# Mutating an antibody Fv against a Haloprofundus DUF7344 protein

The target was a DUF7344 domain-containing protein from Haloprofundus, and the sequence used may be a single domain of it.

Target sequence: MSSVRTPLDAENEPTLTELFDALADERRRRILDAVERADPRLPVALLANALAPDDADEDDVRTLRVSLVHSHLPRLDDAGLLSYDRDDRVVSSTPTTTRALSVVDAGREVPR

Starting Fv: VH: QVQLVQSGAEVKKPGSSVKVSCKASGGLDRRYAINWVRQAPGQGLEWMGGIADGVGYTNYAQKFQGRVTITADKSTSTAYMELSSLRSEDTAVYYCARNFVLRFRGRNYDYVWGQGTTVTVSS VL: QSVLTQPPSASGTPGQRVTISCSGSSSDSWIRGVNWYQQLPGTAPKLLIYDNSNRPSGVPDRFSGSKSGTSASLAISGLQSEDEADYYCAAWDYVRLENVFGGGIKLTVL

Predicted complex (target, then binder):
């Protein structure tokens, strides 16, 4: 049984449905925005540190890092919205990252 | 405003080590990194390395790998840079500087420099 | 070894516009956000421009920055005698995980 690629894209591009599902969560939109603005090969520890609330302590940041590593980043990588290297624990934007953020901005300005 | 206050001038012999301190007046903060930059007399700025406190992330310039150690002590709000196996070409002013640990495009990065510490290496 | 190249010196007269350059090689795709620092004699460096073109609070608008490809420029309009200083560009090398400074350029105001 071979894997099924979505019909609307080049290999590893999300469908519109996959895009909206992945970005329904405001946390994942914040992650993509941060990754898109940062330099490539961003360590996940530094991403977690930047995303944590101003009053977060070290335990709070560690909890966020765990959720990034085990939940959010794998899901965004699987959807083709960013590149996550699990072995090196670094993340980079892709051209799809920028396009996804443009779609989110357009949806906010033109509600359905 | 945060100030970075560095330890005083040092005179060292070749082959010894020096440890320069950098105290942050508002405390060390996980959102920032402390960087070390040196400047030999009449020369330009040279990045040595840095530490992102609160996440334990350190980086060293390849030129200094193996000779430099950068640490931080949260209880005293102080970062340290230790340079070993000193040579005459290590004579320089050593600066610490603080910036946001993660740089975002279009965002103001709060860059603060210490006053510098003169290290003279002579026999 | 990562290198940002700056000419060693530049000069201008009061009131002129001076442009100071900073460049990497065409293979240095790691160069993204460029910062500019001013160092007055005997003092620590001061941030003038961050992320290519942004001015921190307190920096006069006669200082401006721009970037095209792997080359960056700092422009100083209405040149003043107190602008006589050393100027450094800097960028983060995300491949080597190093902060890289240019060699610096001494600006003389005649």
């Amino acid at each position: 049984m071979s894997s099924v690629r979505t019909p609307l894209d080049a290999e590893n591009e999300p469908t519109l449905t996959e895009l909206f599902d992945a970005l329904a969560d405001e946390r994942r939109r914040r992650i993509l925005d941060a990754v898109e603005r940062a330099d490539p090969r961003l360590p996940v520890a530094l991403l977690a540190n930047a995303l944590a609330p101003d009053d977060a302590d070290e335990d709070d940041v560690r909890t966020l890092r765990v959720s990034l590593v085990h939940s959010h980043l794998p899901r965004l990588d699987d959807a083709g919205l960013l590149s996550y290297d699990r072995d090196d624990r670094v993340v980079s934007s892709t051209p799809t990252t920028t396009r996804a953020l443009s779609v989110v901005d357009a949806g906010r300005e033109v509600p359905r | 405003q945060v100030q970075l206050v560095q330890s005083g001038a040092e005179v060292k012999k070749p082959g010894s080590s020096v440890k320069v301190s950098c105290k942050a007046s508002g405390g060390l903060d996980r959102r920032y990194a402390i960087n070390w930059v040196r400047q030999a007399p009449g020369q330009g700025l040279e990045w040595m390395g840095g530490i992102a406190d609160g996440v334990g992330y350190t980086n060293y310039a390849q030129k200094f790998q193996g000779r430099v150690t950068i640490t931080a002590d949260k209880s005293t709000s102080t970062a340290y840079m230790e340079l070993s196996s000193l040579r005459s070409e290590d004579t320089a002013v050593y600066y610490c500087a603080r910036n946001f640990v993660l740089r975002f495009r279009g965002r103001n990065y709060d860059y603060v420099w210490g006053q510098g510490t003169t290290v003279t290496v002579s026999s | 070894q990562s290198v940002l190249t700056q000419p060693p010196s530049a000069s201008g007269t009061p009131g002129q516009r001076v442009t100071i350059s900073c460049s990497g090689s065409s293979s240095d795709s790691w160069i993204r956000g460029v910062n500019w620092y001013q160092q007055l004699p005997g003092t620590a460096p001061k941030l003038l421009i961050y992320d290519n073109s942004n001015r921190p609070s307190g920096v006069p608008d006669r200082f401006s920055g721009s970037k095209s490809g792997t080359s960056a420029s700092l422009a100083i309009s209405g040149l003043q005698s107190e602008d006589e200083a050393d100027y450094y560009c800097a960028a983060w090398d995300y491949v080597r995980l190093e902060n890289v400074f240019g060699g610096g350029i001494k600006l003389t105001v005649l």

The site ran from a helix bearing target Ala34 and Arg37, through a loop and strand containing Asp39, Pro40, Arg41 and Pro43, to a helix bearing Leu46, Asn49 and Ala50. It also included the acidic loop around Asp54, along with Glu58, Val61 and Val90.

Binder residues are labelled VH or VL and numbered sequentially along each chain; residues without a chain label belong to the target. All structures and outcomes here were predicted by a model, and none was tested experimentally.

## Mutant 1

With VH D29N, A52V and G106N, predicted affinity increased over the starting Fv. VH Ala52 had grazed target Leu46, and the larger valine in CDR-H2 also brushed Asn49. Neither VH position 29 nor 106 made a steady contact before or after, and VH Leu102 lost its packing against target Leu42. These contacts did not explain the gain or single out a mutation. All three were carried forward, making this mutant the parent.

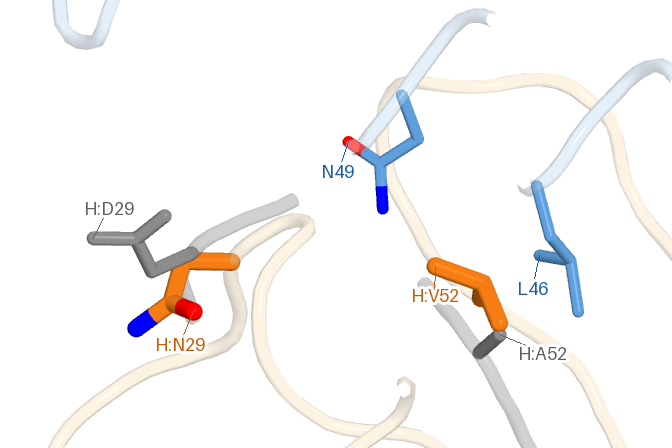
VH A52V and D29N with target Leu46 and Asn49, showing old side chains in gray, new ones in orange and target residues in blue. These views use one predicted model apiece and draw its polar contacts as dashes; a bond that most other predictions lack is treated as absent in the text.

## Mutant 2

VL L97M, in CDR-L3, was predicted to improve binding. The leucine had only skimmed target Arg41 and Val90, whereas methionine settled against Pro43. Its flexible, unbranched chain probably reached the nonpolar proline ring more easily. The gain came despite losses elsewhere: VH Val55 left target Val61, VH Tyr57 left Ala45, and VL Arg32 lost a salt bridge to Asp39. This mutant became the parent.

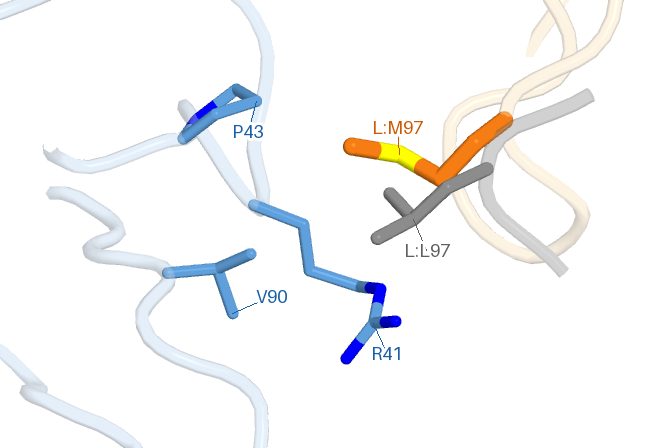
VL L97M with target Arg41, Pro43 and Val90.

## Mutant 3

Predicted affinity decreased with VL Y94S, also in CDR-L3. The tyrosine had rested on target Pro40 and hydrogen-bonded through its backbone to Arg41. Serine kept the Pro40 contact but lost the bond, and VL Met97 came away from Pro43. New hydrogen bonds from VH Arg31 and VL Trp92 to the target backbone evidently did not compensate. The aromatic ring may have helped seat the loop, and the parent was kept.

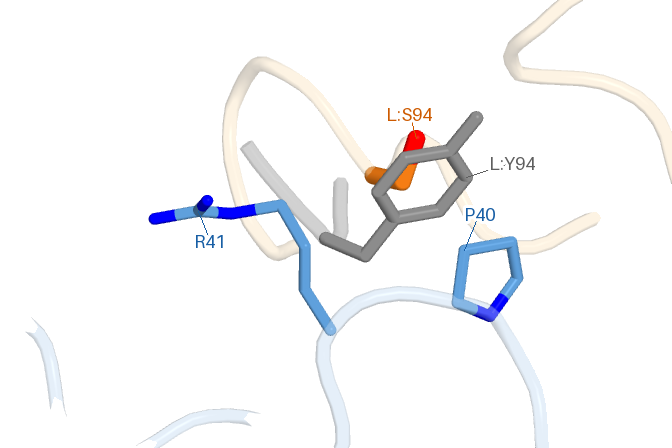
VL Y94S with target Pro40 and Arg41.

## Mutant 4

The combination of VH R30Y, Y57I and R105H was far less likely to bind, by the model. In the parent, VH Arg30 of CDR-H1 had hydrogen-bonded to target Asn49 and the Pro53 backbone while lying against Val61. VH Tyr57 had covered Pro43 and Leu46, and VH Arg105 had just reached Arg37. The mutant could not be placed reliably, so its contacts were unknown. Losing the VH Arg30 hydrogen bonds was one plausible cause, and the set was discarded.

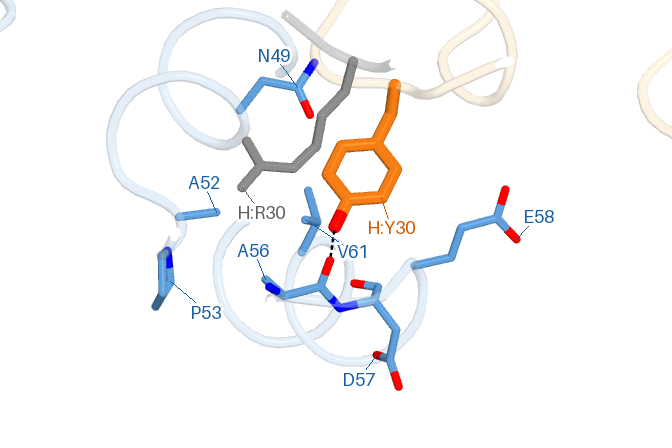
VH R30Y with nearby target residues, including Asn49, Pro53 and Val61.

## Mutant 5

VL Y94R was predicted to impair binding severely and was dropped. Arginine held neither of the tyrosine's contacts with target Pro40 and Arg41, and the Fv shifted. CDR-H3 found new packing against Asp33, Leu47 and Leu51, but at Asn49 VH Arg30 lost a hydrogen bond and VH Val55 lost its packing. A positive charge may have been poorly suited beside target Arg41.

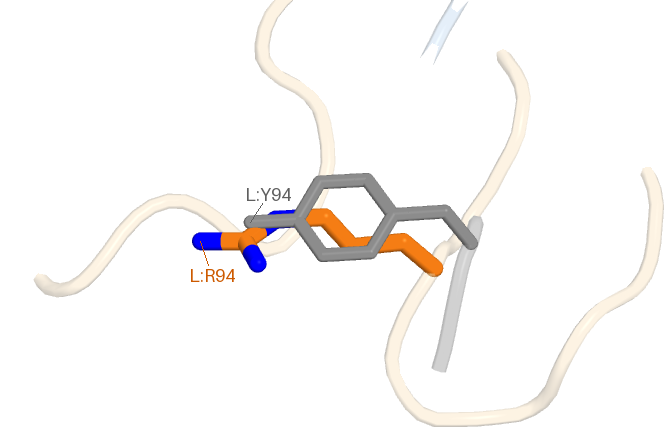
VL Y94R, with the parent laid onto the new pose and no target residue near enough to be drawn.

## Mutant 6

With VL Y94M, predicted affinity decreased, and the parent stood. Methionine still lay against target Pro40, but the backbone hydrogen bond to Arg41 disappeared, as did the contact between VH Phe104 and Ala38. Hydrophobic bulk alone seemed insufficient to replace the flat tyrosine ring.

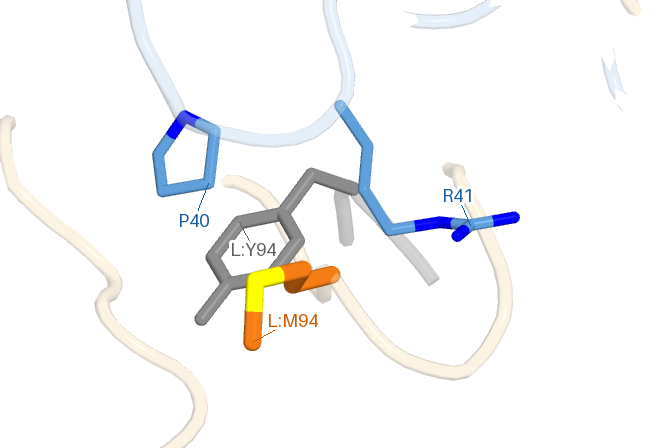
VL Y94M with target Pro40 and Arg41.

## Mutant 7

VH R30W sharply decreased predicted affinity and was not kept. Tryptophan lay against target Leu46, Asn49 and Ala50 but reproduced none of the arginine's hydrogen bonds to Asn49 and Pro53. The Fv moved, with VH Val55 replacing VH Tyr57 on Leu46 and VH Arg103 bonding to Arg37. This single mutation suggested that the end of the target helix favored arginine's reach and hydrogen-bond donors over a broad aromatic surface.

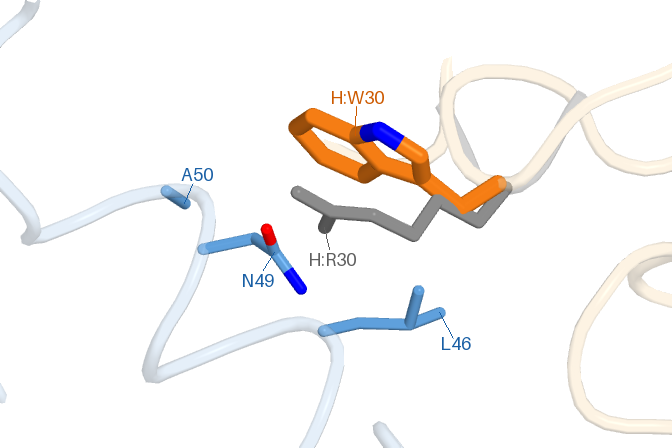
VH R30W with target Leu46, Asn49 and Ala50, the parent laid onto the new pose.

## Mutant 8

By the model, VL Y94D made the Fv far less likely to bind. No dependable pose emerged to compare with the tyrosine's hold on target Pro40 and Arg41. Although aspartate could in principle pair with Arg41, a short charged group was probably a poor partner for the proline ring. The parent was retained.

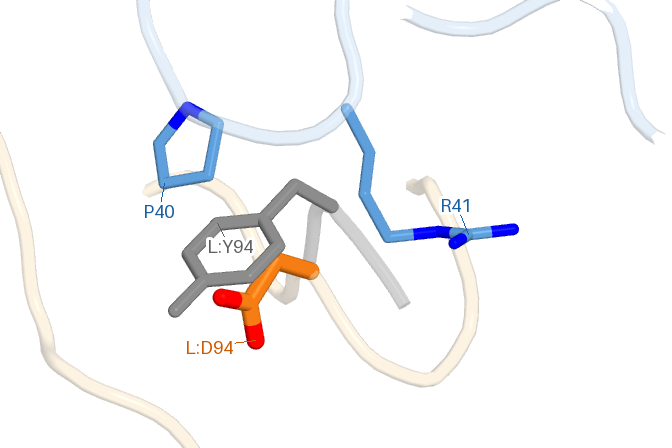
VL Y94D with target Pro40 and Arg41.

## Mutant 9

VH L102D together with VL W30G, R32L and V95R was predicted to improve binding. VH position 102 and VL position 30 had no steady contact before or after, and VL Arg95 only brushed target Arg41, as the valine had. In CDR-L1, VL Leu32 kept the arginine's contact with Asp39 but not with Pro40.

The new contacts arose elsewhere: VH Arg30 bonded to the target Asp54 backbone, VH Tyr57 regained Ala45, and VH Arg103 met Ala50. Changes at the rim may have let the central residues settle better, although no single mutation could be credited. All four passed into the new parent.

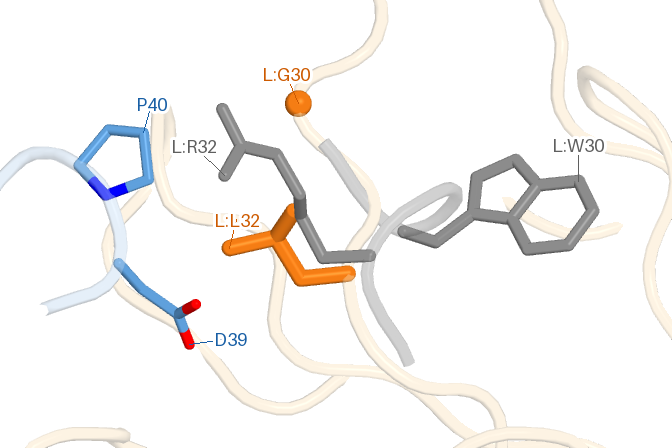
VL R32L and W30G with target Asp39 and Pro40, the previous parent laid onto the new pose.

## Mutant 10

Predicted affinity decreased steeply with VH R31G, G54N and Y57L plus VL Y94I. In the parent, VH Arg31 had formed a salt bridge with target Asp54, and VH Gly54 had sat just within reach of Glu58 and Val61. VH Tyr57 had covered Pro43, Ala45 and Leu46, while VL Tyr94 had held Pro40 and Arg41. The mutant had no reliable pose and was rejected. Removing both rings and a charge pair could account for this, but their effects were not separable.

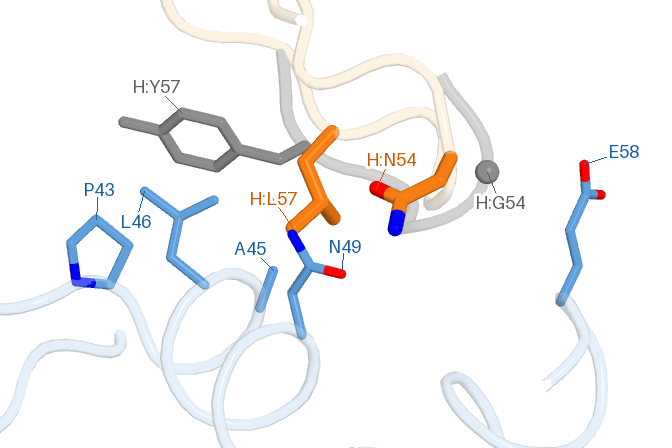
VH Y57L and G54N laid onto the parent's pose, with target Pro43, Ala45, Leu46, Asn49 and Glu58.

## Mutant 11

VH Y57K and R103D with VL Y94I were predicted to impair binding greatly. The same tyrosines were removed from the surface between target Pro40 and Leu46, along with VH Arg103, which had touched Ala50. Again the model could not place the Fv with confidence. Lysine may have been ill suited to the nonpolar patch, and aspartate to the vicinity of target Asp54, but neither was tested alone. The parent remained.

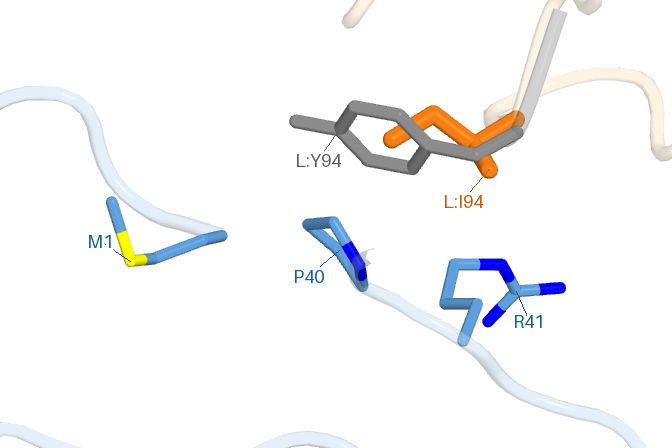
VL Y94I laid onto the parent's pose, with target Met1, Pro40 and Arg41.

## Mutant 12

A mutant carrying VH D53A and V55L with VL Y94S and M97F was less likely to bind, by the model, and was set aside. VH Ala53 gained a glancing contact with target Glu58, and VH Leu55 covered Asn49 and Val61 as valine had. VL Ser94 kept the backbone bond to Arg41 but lost the tyrosine's packing, while VL Phe97 met Val90 instead of Arg41 and Pro43. Hydrogen bonds from VH Arg31 and VH Phe104 to the target backbone also disappeared. Poorer CDR-L3 packing was a plausible contributor, consistent with mutants 2 and 3.

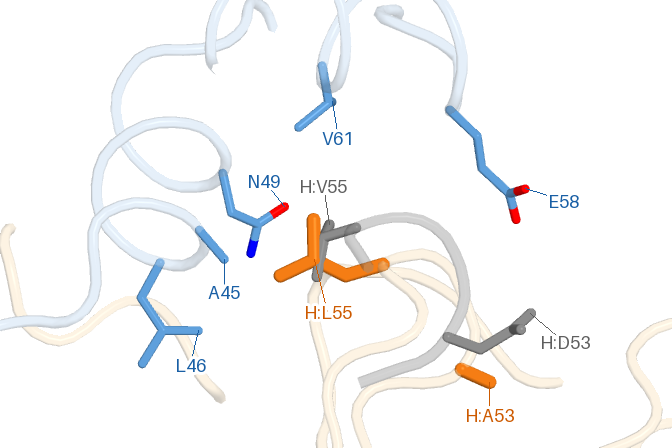
VH V55L and D53A with target Ala45, Leu46, Asn49, Glu58 and Val61.

## Mutant 13

VH V52Y with VL D28P, L32Y and Y94K greatly decreased predicted affinity. The local contacts did not explain this. VH Tyr52 packed against target Leu46, VL Tyr32 added Pro40 to its Asp39 contact, VL Lys94 preserved the tyrosine's contacts, and VL position 28 still made none. Farther away, VH Arg30 and VH Arg31 lost their bonds to the Asp54 backbone, and VH Phe104 lost its backbone bond to Asp39. Added bulk or charge might have disturbed the fit, and the parent was kept.

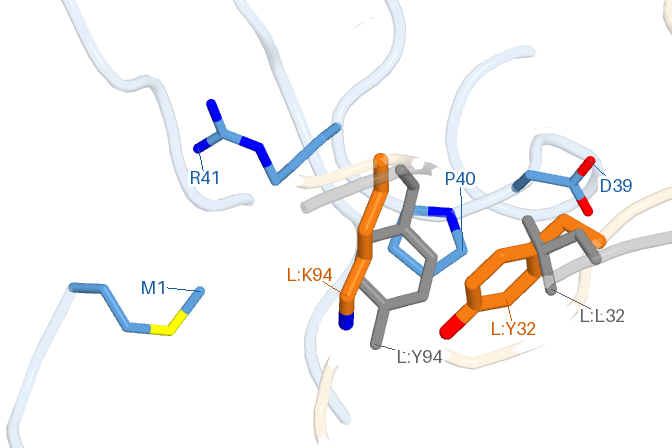
VL Y94K and L32Y with target Met1, Asp39, Pro40 and Arg41.

## Mutant 14

VH R103K, in CDR-H3, left predicted affinity about the same. Lysine maintained the contact with target Ala50 and added a salt bridge to Asp54. Meanwhile, VH Arg31 lost its bond to the Asp54 backbone and VH Phe104 left Ala38, so gains and losses may have cancelled. The mutation was not adopted.

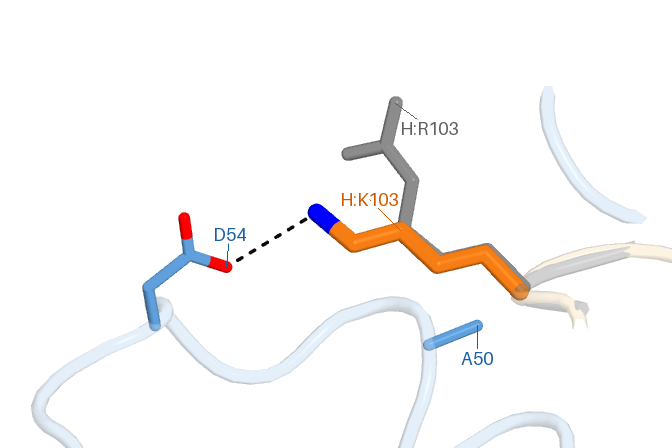
VH R103K with target Ala50 and Asp54.

## Mutant 15

With VH R31H, V101T and F104N, the Fv was about as likely to bind as the parent, by the model. VH His31 gave up the salt bridge to target Asp54 but still packed against it and bonded to its backbone. VH Thr101 lost only faint contacts with Leu46 and Asn49. VH Asn104 retained the phenylalanine's contacts with Ala34, Arg37 and Ala38 and its backbone bond to Asp39, while VH Arg30 gained a bond to the Ala56 backbone. Neither the charge nor the ring seemed essential in this combination, but the parent stayed.

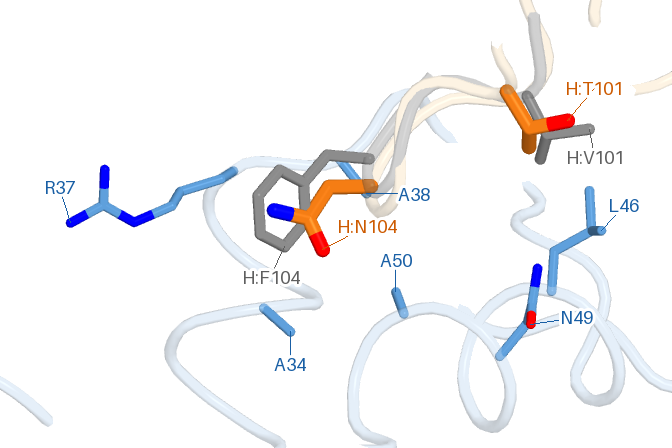
VH F104N and V101T with target Ala34, Arg37, Ala38, Leu46, Asn49 and Ala50.

## Mutant 16

VH R31Y, V55L and F104Y were predicted to impair binding severely and were discarded. VH Tyr31, like histidine, lost only the salt bridge among its contacts with target Asp54. VH Leu55 kept Asn49 and Val61 and added a backbone bond to Arg65. VH Tyr104 traded Ala38 for Ala50 and hydrogen-bonded to Arg37, but lost the backbone bond to Asp39. That bond had also vanished in mutants 12 and 13, which suggested that it mattered, though no mutant isolated it.

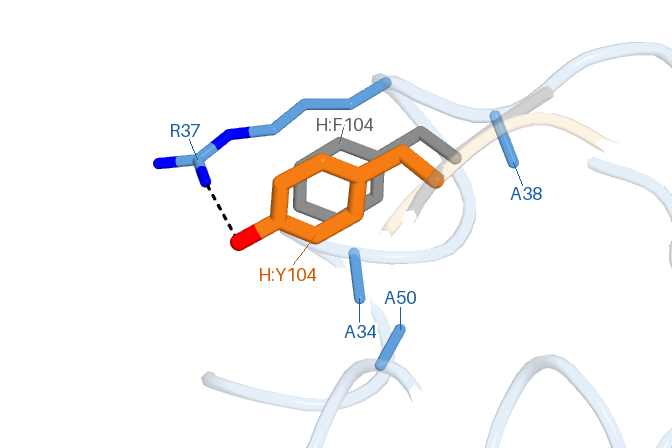
VH F104Y with target Ala34, Arg37, Ala38 and Ala50.

## The final design and what the predictions favored

Mutant 9 was the best design overall, carrying VH D29N, A52V, L102D and G106N with VL W30G, R32L, V95R and L97M. Its predicted affinity was far above that of the starting Fv, although the model was only moderately confident of the interface.

Final Fv: VH: QVQLVQSGAEVKKPGSSVKVSCKASGGLNRRYAINWVRQAPGQGLEWMGGIVDGVGYTNYAQKFQGRVTITADKSTSTAYMELSSLRSEDTAVYYCARNFVDRFRNRNYDYVWGQGTTVTVSS VL: QSVLTQPPSASGTPGQRVTISCSGSSSDSGILGVNWYQQLPGTAPKLLIYDNSNRPSGVPDRFSGSKSGTSASLAISGLQSEDEADYYCAAWDYRRMENVFGGGIKLTVL

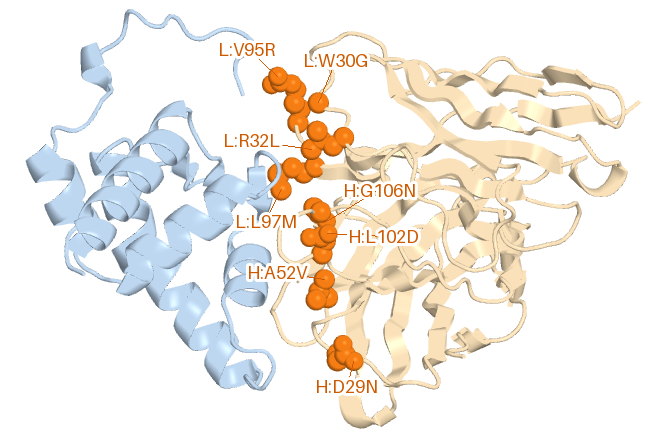
The final complex, with the target in pale blue, the binder in pale orange and side chains that differ from the start as orange spheres.

The predictions favored hydrogen-bond donors facing target Asn49 and the Pro53–Asp54 backbone, above all arginine at VH position 30. The nonpolar surface of Pro40, Pro43 and Leu46 was best served by VL Tyr94, flexible VL Met97 and VH Tyr57, although the last was only replaced alongside other mutations. At VH position 104, phenylalanine or asparagine preserved the backbone bond to target Asp39. Lysine was tolerated at VH position 103, as was histidine at VH position 31 in one combination.

The predictions argued against replacing VL Tyr94, especially with a charged residue, and against putting a bulky aromatic at VH position 30. An extra salt bridge did not by itself raise predicted affinity. The favored binder kept these central residues and its bonds to the target backbone, with changes made at the positions around them.